Minibinder variants against a Pasteurellaceae Fe-S metabolism protein

The target was the Fe-S metabolism associated domain-containing protein from Pasteurellaceae.

Target sequence: MTFTEIQQLFVQAQTWEQRYRQLILLAKQLEKPDDETLANTPLIEGCESRLWFKLDGDRCIAYSDARILNGILFIIKTVLSETPTTQRSSLKITPLLQQLKIDQRLSETRLNGLKKIEQLIQNA

Starting binder sequence: NPITPKQRREAEEFIAILRNLARMLEAIGTPRGRELIAKIEGVIRKYQRILRNGATERQREAVGDENFNVLAESFTELDRAAAAQ

This is the structural model for those sequences.
Amino acid sequence: MTFTEIQQLFVQAQTWEQRYRQLILLAKQLEKPDDETLANTPLIEGCESRLWFKLDGDRCIAYSDARILNGILFIIKTVLSETPTTQRSSLKITPLLQQLKIDQRLSETRLNGLKKIEQLIQNA
Amino acid sequence: NPITPKQRREAEEFIAILRNLARMLEAIGTPRGRELIAKIEGVIRKYQRILRNGATERQREAVGDENFNVLAESFTELDRAAAAQ
């Protein structure tokens, strides 16, 4: 699935129910890492839900025990997979979520956690 | 903590969505549907408590996560029942 296809799903979703339905479907597509991988993956600090993220070259590990975050992490992984390494420093997560209209019901701690992920991508 | 007018509208919107899902789950009449109706009623009561008493950001986040989970389970059961027709 491409980011353009994701954008089209959210352009067509005019209500929060429709946007939540799309996030649920995307969350199901995020591959859950095995327990050993998660044990060796750092948690993003400051979130009440567990938020695993690691970017090591082309290997990206992203997962959460909050389903809504897994939908967002799938979108981030999709964008990242389409972003050349030389362009990572300009990748912005908050404008992306605003474009899709899915940031409005996230807590400040979750938005800050996603900003930490943005910083990790930009410095990778 | 008092909730904002936007947060009030959001809670009321999800209560309405959840009530509609409960009606749809009741109509298909499956054992899993009945389990989900009970979960939906629990989430509705939590939103109603927020509307009455307010809530912290953490409390609203916890209810929102529970709501997202029950929506996911409900959509799955409704889709399964439709495919069995």

All structures and binding outcomes described here were computed, and none was measured.

The first variant, E10I, ranked far worse than the starting design, which served as the initial reference. Glu10, on helix 1 of the binder, had rested against target Arg105 and formed a salt bridge with it. With isoleucine there, the binder could not be placed reliably on the target. Removing an acidic partner of Arg105 with nothing to replace it was the likely cost.

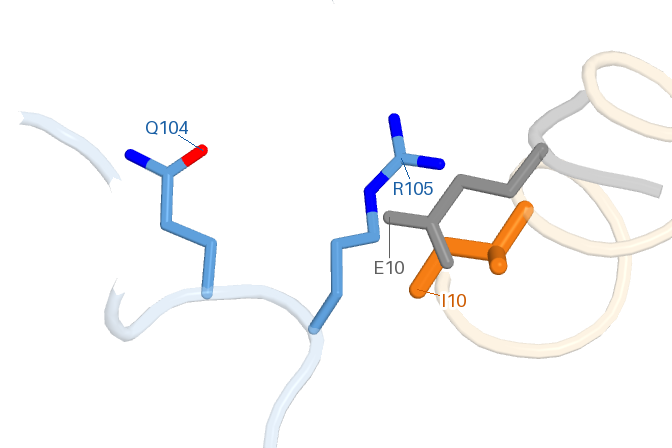
E10I beside target Gln104 and Arg105, with the old side chain in gray, the new one in orange and target residues in blue. Throughout, dashed lines are the polar contacts of just the one model drawn; the discussion ignores those that don't recur across predictions.

M24R was predicted to bind far better and became the reference. Met24, on binder helix 1, had made no consistent contact with the target, whereas arginine formed a salt bridge with target Glu17. Binder Phe75 also came to lie against Glu17. The long, positively charged side chain probably helped by reaching a carboxylate that methionine could not pair with.

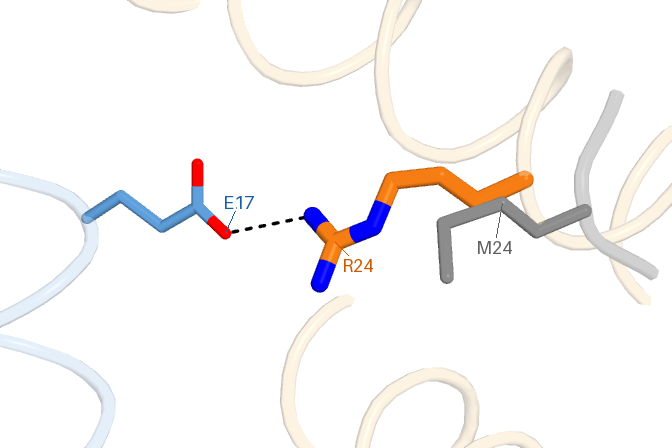
M24R shown with target Glu17.

With I17M + E57P, the modelled interaction got weaker, and the reference was kept. Binder Met17 lay against target Glu17 just as isoleucine had. On binder helix 3, Glu57 had touched target Ser107 and hydrogen-bonded to the backbone of target Glu108, but proline kept neither contact. The hydrogen bond from binder Thr76 to target Lys28 also disappeared. These losses may have outweighed any relief from removing a negative charge near Glu108.

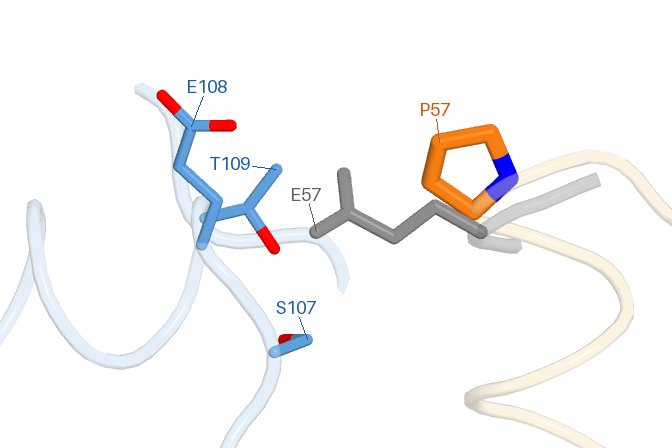
E57P next to target Ser107, Glu108 and Thr109.

D65A + F75N ranked far worse and was dropped. In the reference, binder Asp65 formed a salt bridge with target Arg110, while Phe75, further along helix 3, covered target Glu17, Arg21 and Ile24. The variant gave no dependable model of the complex. It had given up a charge pair and a broad nonpolar surface together, and either loss could have mattered.

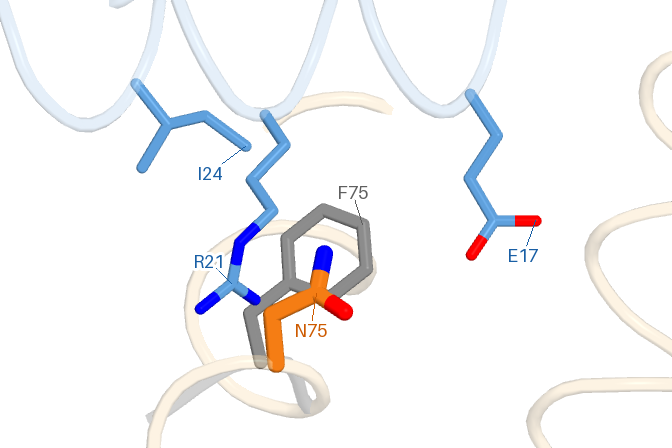
F75N laid onto the reference pose, with target Glu17, Arg21 and Ile24.

K6L was expected to reduce affinity sharply, so lysine stayed. Lys6, early in binder helix 1, had hydrogen-bonded to the backbone of target Gln104. Leucine, whose side chain cannot make such a bond, only grazed that residue. The missing bond may have contributed, but the contacts alone did not explain so large a drop.

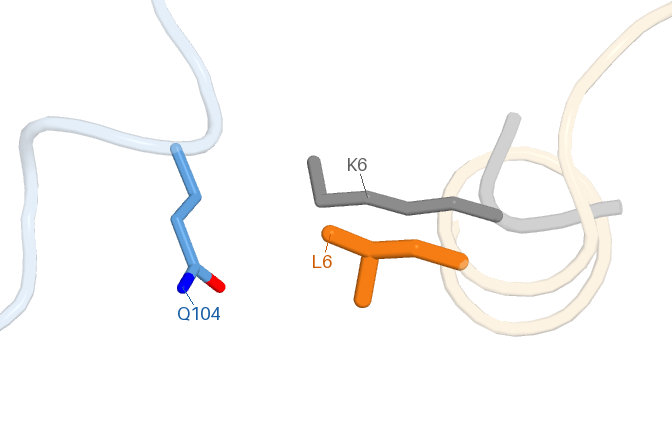
K6L alongside target Gln104.

The variant L71M + F75Y was predicted to bind worse than the reference. Binder Met71 preserved leucine's contact with target Tyr20. Binder Tyr75 stayed against target Arg21 and Ile24 and added a hydrogen bond to target Glu17, but binder Arg24 lost its salt bridge to that glutamate and ended up near the positive charge of Arg21. The tyrosine hydroxyl may have competed for Glu17 and displaced a more useful partner.

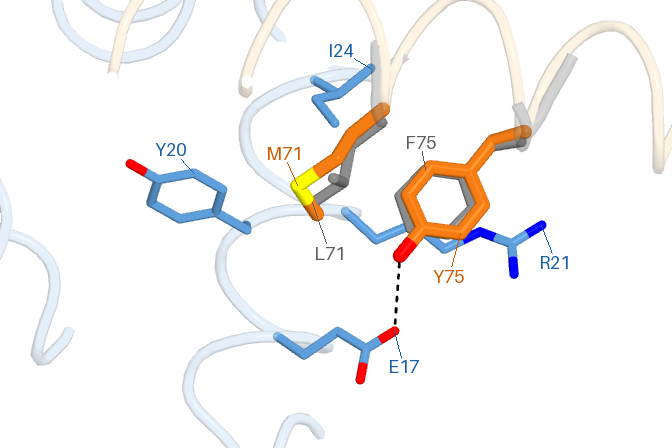
L71M + F75Y among target Glu17, Tyr20, Arg21 and Ile24.

E10W + F75W made the modelled interaction much weaker and was not kept. Binder Trp10 lay against target Gln104 and Arg105 without the salt bridge that glutamate had supplied, and binder Lys6 lost its bond to the Gln104 backbone. Binder Trp75 retained the contacts of phenylalanine and also reached target Tyr20. The added aromatic surface apparently did not make up for the lost polar interactions.

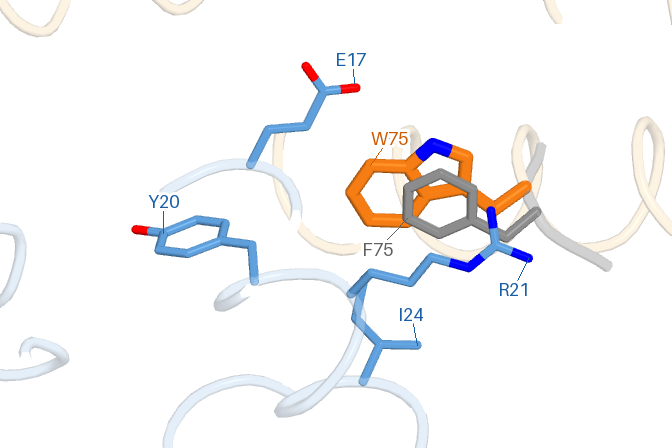
F75W with target Glu17, Tyr20, Arg21 and Ile24.

E61S + F75Y ranked far below the reference. Glu61, on binder helix 3, had hydrogen-bonded to target Ser107 and formed a salt bridge with target Arg110. The short, neutral serine instead made hydrogen bonds to target Glu48 and Arg110, and binder Arg58 lost its salt bridge to Glu48. Binder Tyr75 again bonded to target Glu17, while binder Arg24 lost that partner and sat near target Arg21. Exchanging charge pairs for hydrogen bonds seemed a poor trade on this highly charged surface.

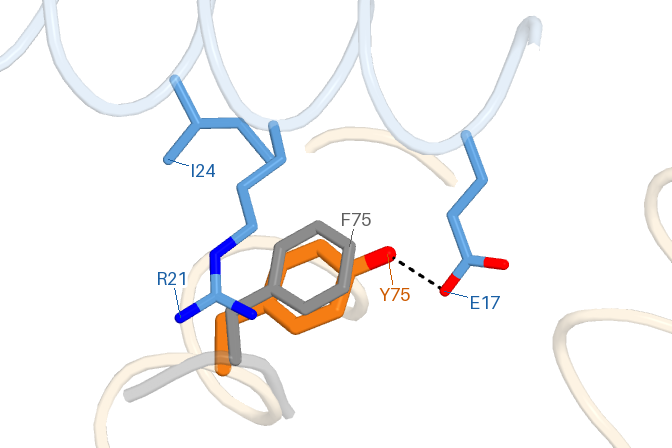
F75Y beside target Glu17, Arg21 and Ile24.

For F14Q + E61Y, predicted binding was far worse, leaving the reference in place. Binder Phe14 had lain against target Tyr20 and Arg105; glutamine stayed with Tyr20 and hydrogen-bonded to it but no longer reached Arg105. Binder Tyr61 leaned on target Glu48 and Ser107, giving up glutamate's bonds to Ser107 and target Arg110. The salt bridge from binder Arg58 to Glu48 was lost too, as was the contact of binder Glu57 with Ser107. Both variants that replaced Glu61 thus disturbed the same charged network, a plausible shared cause.

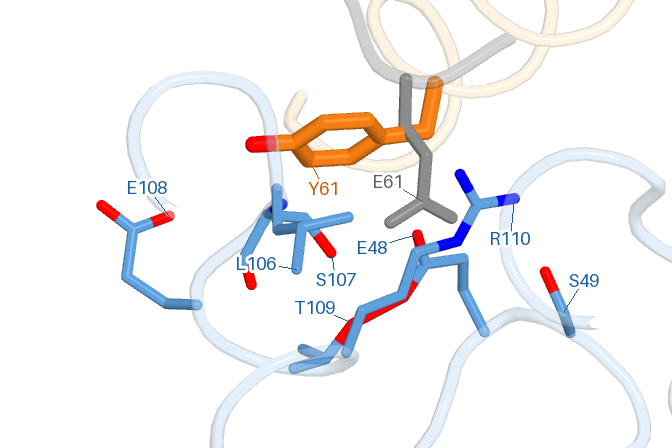
E61Y with target Glu48, Ser49 and the stretch from Leu106 to Arg110.

A large reduction in affinity was expected from D65I + F68I, and it was set aside. Binder Phe68 had nestled among target Tyr20, Leu23, Ile24, Arg67 and Ile68, a largely nonpolar patch well suited to an aromatic ring. No trustworthy placement emerged for the variant. A smaller, branched isoleucine probably could not fill that patch as well, although the salt bridge from binder Asp65 to target Arg110 was removed at the same time.

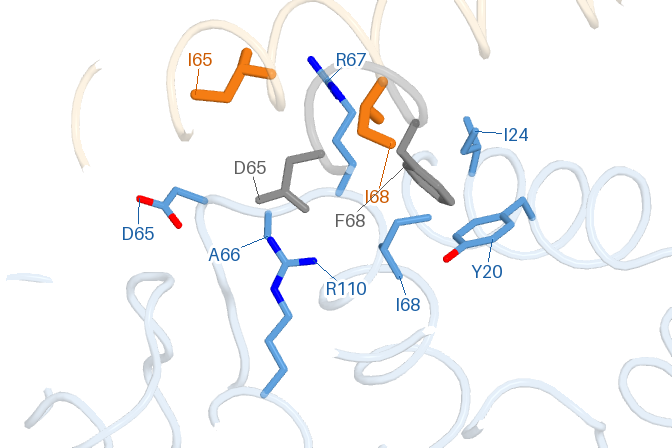
D65I + F68I near target Tyr20, Ile24, Arg67, Ile68 and Arg110.

E10W + E13Y was predicted to bind far worse than the reference. Both binder glutamates had formed salt bridges with target Arg105. In their place, Trp10 touched target Trp16 and Arg105, while Tyr13 lay against Trp16 and hydrogen-bonded to its backbone. Binder Lys6 again lost its bond to target Gln104. Arg105 was left without a salt bridge to the binder, which likely cost more than the rings returned.

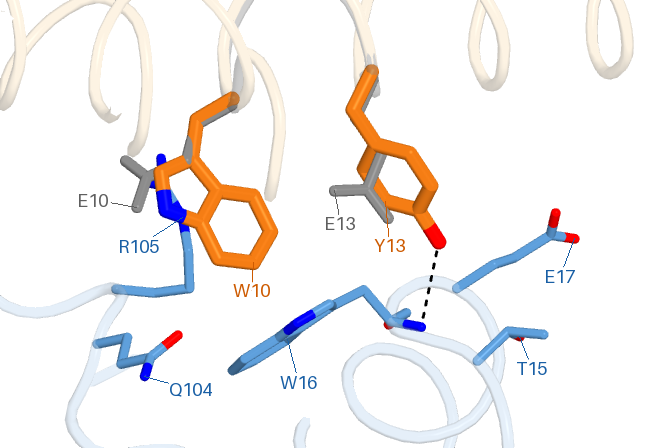
E10W + E13Y shown with target Trp16, Gln104 and Arg105.

E10I + F14E ranked better and became the reference, with M24R carried along. Binder Ile10 still touched target Arg105, and the salt bridge lost at that position was now supplied by binder Glu14, a helical turn away. Glu14 also kept phenylalanine's contact with target Tyr20 and added a hydrogen bond to it. Elsewhere, binder Ile17 reached target Trp16 and binder Glu57 bonded to target Thr109, though binder Lys6 let go of target Gln104. Since E10I alone had ranked far worse in the starting design, Glu14 probably compensated by taking over the pairing with Arg105.

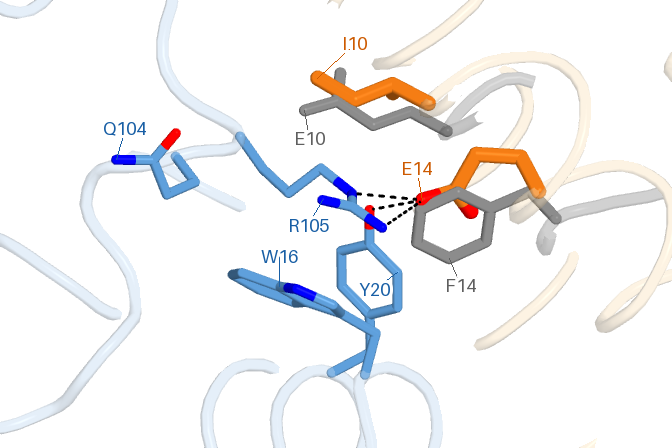
E10I + F14E among target Trp16, Tyr20, Gln104 and Arg105.

The modelled interaction became much weaker with E14P, so glutamate was retained. Proline made no lasting contact with the target, forfeiting both the hydrogen bond to target Tyr20 and the salt bridge to target Arg105. Lacking a backbone amide hydrogen, it may also have distorted binder helix 1. New contacts along helix 3, including a hydrogen bond from binder Asp65 to target Ser49, evidently did not compensate.

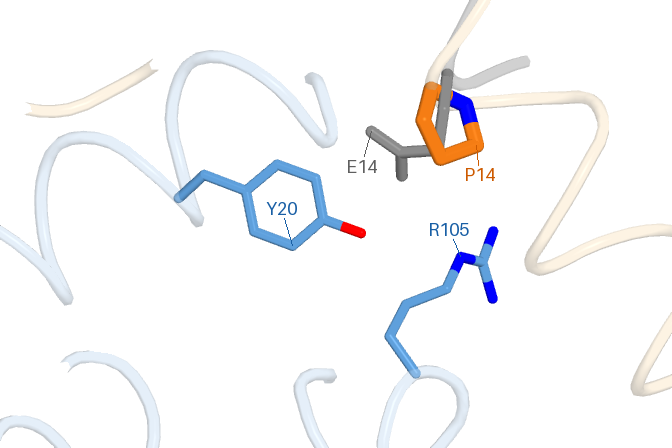
E14P next to target Tyr20 and Arg105.

L71K ranked far worse and was discarded. Binder Leu71 had sat against target Tyr20, whereas lysine only brushed Tyr20 and target Ile24. Binder Ile17 came away from target Trp16 and Glu17, and binder Arg58 no longer lay as closely against target Glu48, although binder Glu61 gained contacts with target Ser107 and Thr109. A charge was probably unwelcome beside the nonpolar patch and may have shifted how the binder sat.

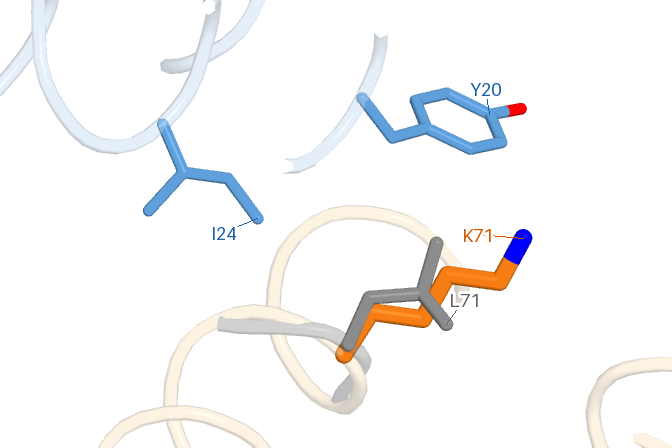
L71K beside target Tyr20 and Ile24.

L71V + F75W was expected to reduce affinity relative to the reference. Binder Val71 touched target Ile24 as well as Tyr20, but binder Trp75 kept only target Arg21 of phenylalanine's partners. Tyr20 now hydrogen-bonded to binder Asn67 and the backbone of binder Phe68, while binder Glu14 left it for target Trp16, and binder Ile17 lost its contact with Trp16. The altered side-chain sizes seemed to rearrange the fit around Tyr20 unfavorably, though neither change was tested alone.

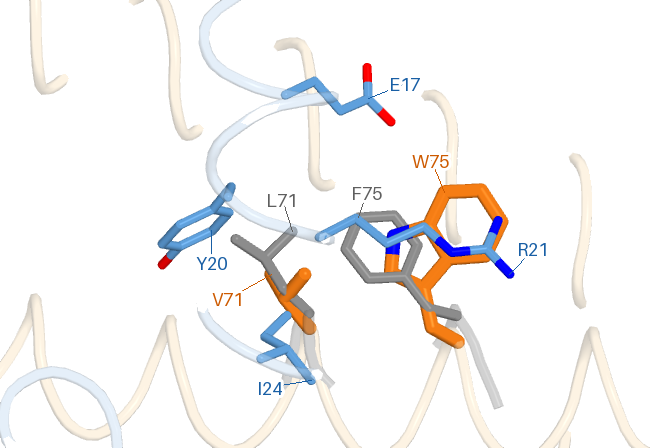
L71V + F75W with target Glu17, Tyr20, Arg21 and Ile24.

R58N + F75W was predicted to bind worse and was not carried forward. Binder Asn58 still touched target Glu48 but, being neutral, could not keep arginine's salt bridge. This time binder Trp75 covered target Glu17, Tyr20, Arg21 and Ile24, while binder Ile17 again parted from target Trp16. The lost charge pair was a plausible cause, but tryptophan could have contributed, since every variant containing F75W had ranked below its reference.

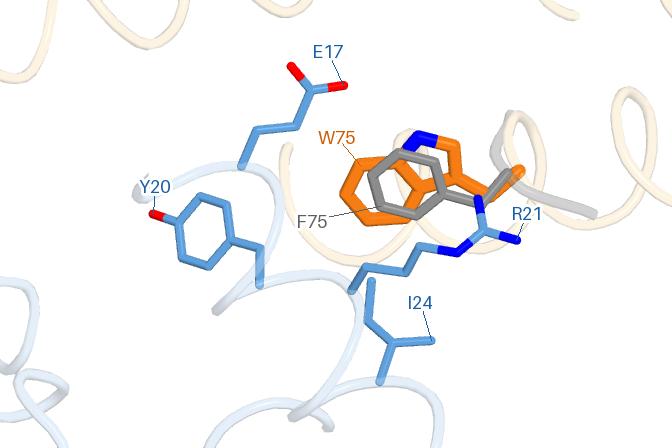
F75W alongside target Glu17, Tyr20, Arg21 and Ile24.

L21A + D65Y greatly weakened the modelled interaction, and the reference stood. Binder Leu21 had only skimmed target Glu17, and alanine made no regular contact. Binder Tyr65 traded aspartate's salt bridge with target Arg110 for contact with target Ala66 and a hydrogen bond to the backbone of the target's own Asp65. Target Glu48 lost its salt bridge with binder Arg58 and lay near the like charge of binder Glu61, while binder Glu57 lost a hydrogen bond to target Thr109. Disruption of this polar network was the likelier explanation, although an effect of L21A could not be excluded.

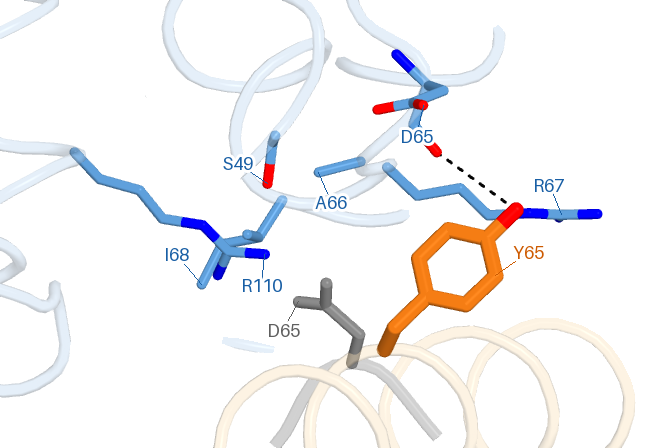
Binder change D65Y near target Ser49, Asp65, Ala66 and Arg110.

The best design overall carried E10I + F14E + M24R. It ranked far better than the starting design, and its interface was predicted with confidence.

Final binder sequence: NPITPKQRRIAEEEIAILRNLARRLEAIGTPRGRELIAKIEGVIRKYQRILRNGATERQREAVGDENFNVLAESFTELDRAAAAQ

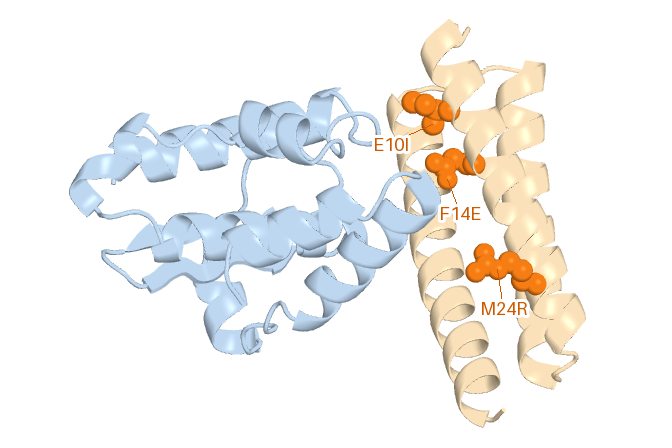
The whole final complex, with the target in pale blue, the binder in pale orange and the side chains that differ from the start as orange spheres.

Taken together, the predictions favored a nonpolar center flanked by complementary charges. On binder helix 3, Phe68, Leu71, Ala72 and Phe75 covered the target surface around Tyr20 and Ile24. On helix 1, Ile17 lay against target Trp16 and Glu17, acidic side chains at binder positions 13 and 14 paired with target Arg105, and arginine at position 24 paired with Glu17, giving the only predicted gain from a single change. The preferred polar residues of helix 3 were Glu61 and Asp65 facing target Arg110, Arg58 facing target Glu48, and Glu57 along target Ser107 to Thr109. Binder Asn69 and Asp79 bonded to target Arg67 and Arg21, respectively, but were never varied.

The predictions disfavored removing an acid near target Arg105 without supplying another, as well as proline at binder position 14, lysine at 71 and leucine at 6. Evidence from paired changes, which was less direct, also argued against proline at 57, neutral residues at 58, 61 or 65, and replacing either Phe68 or Phe75. Overall, they favored keeping the target's charged side chains paired over gaining a larger ring or an extra hydrogen bond at the cost of a salt bridge.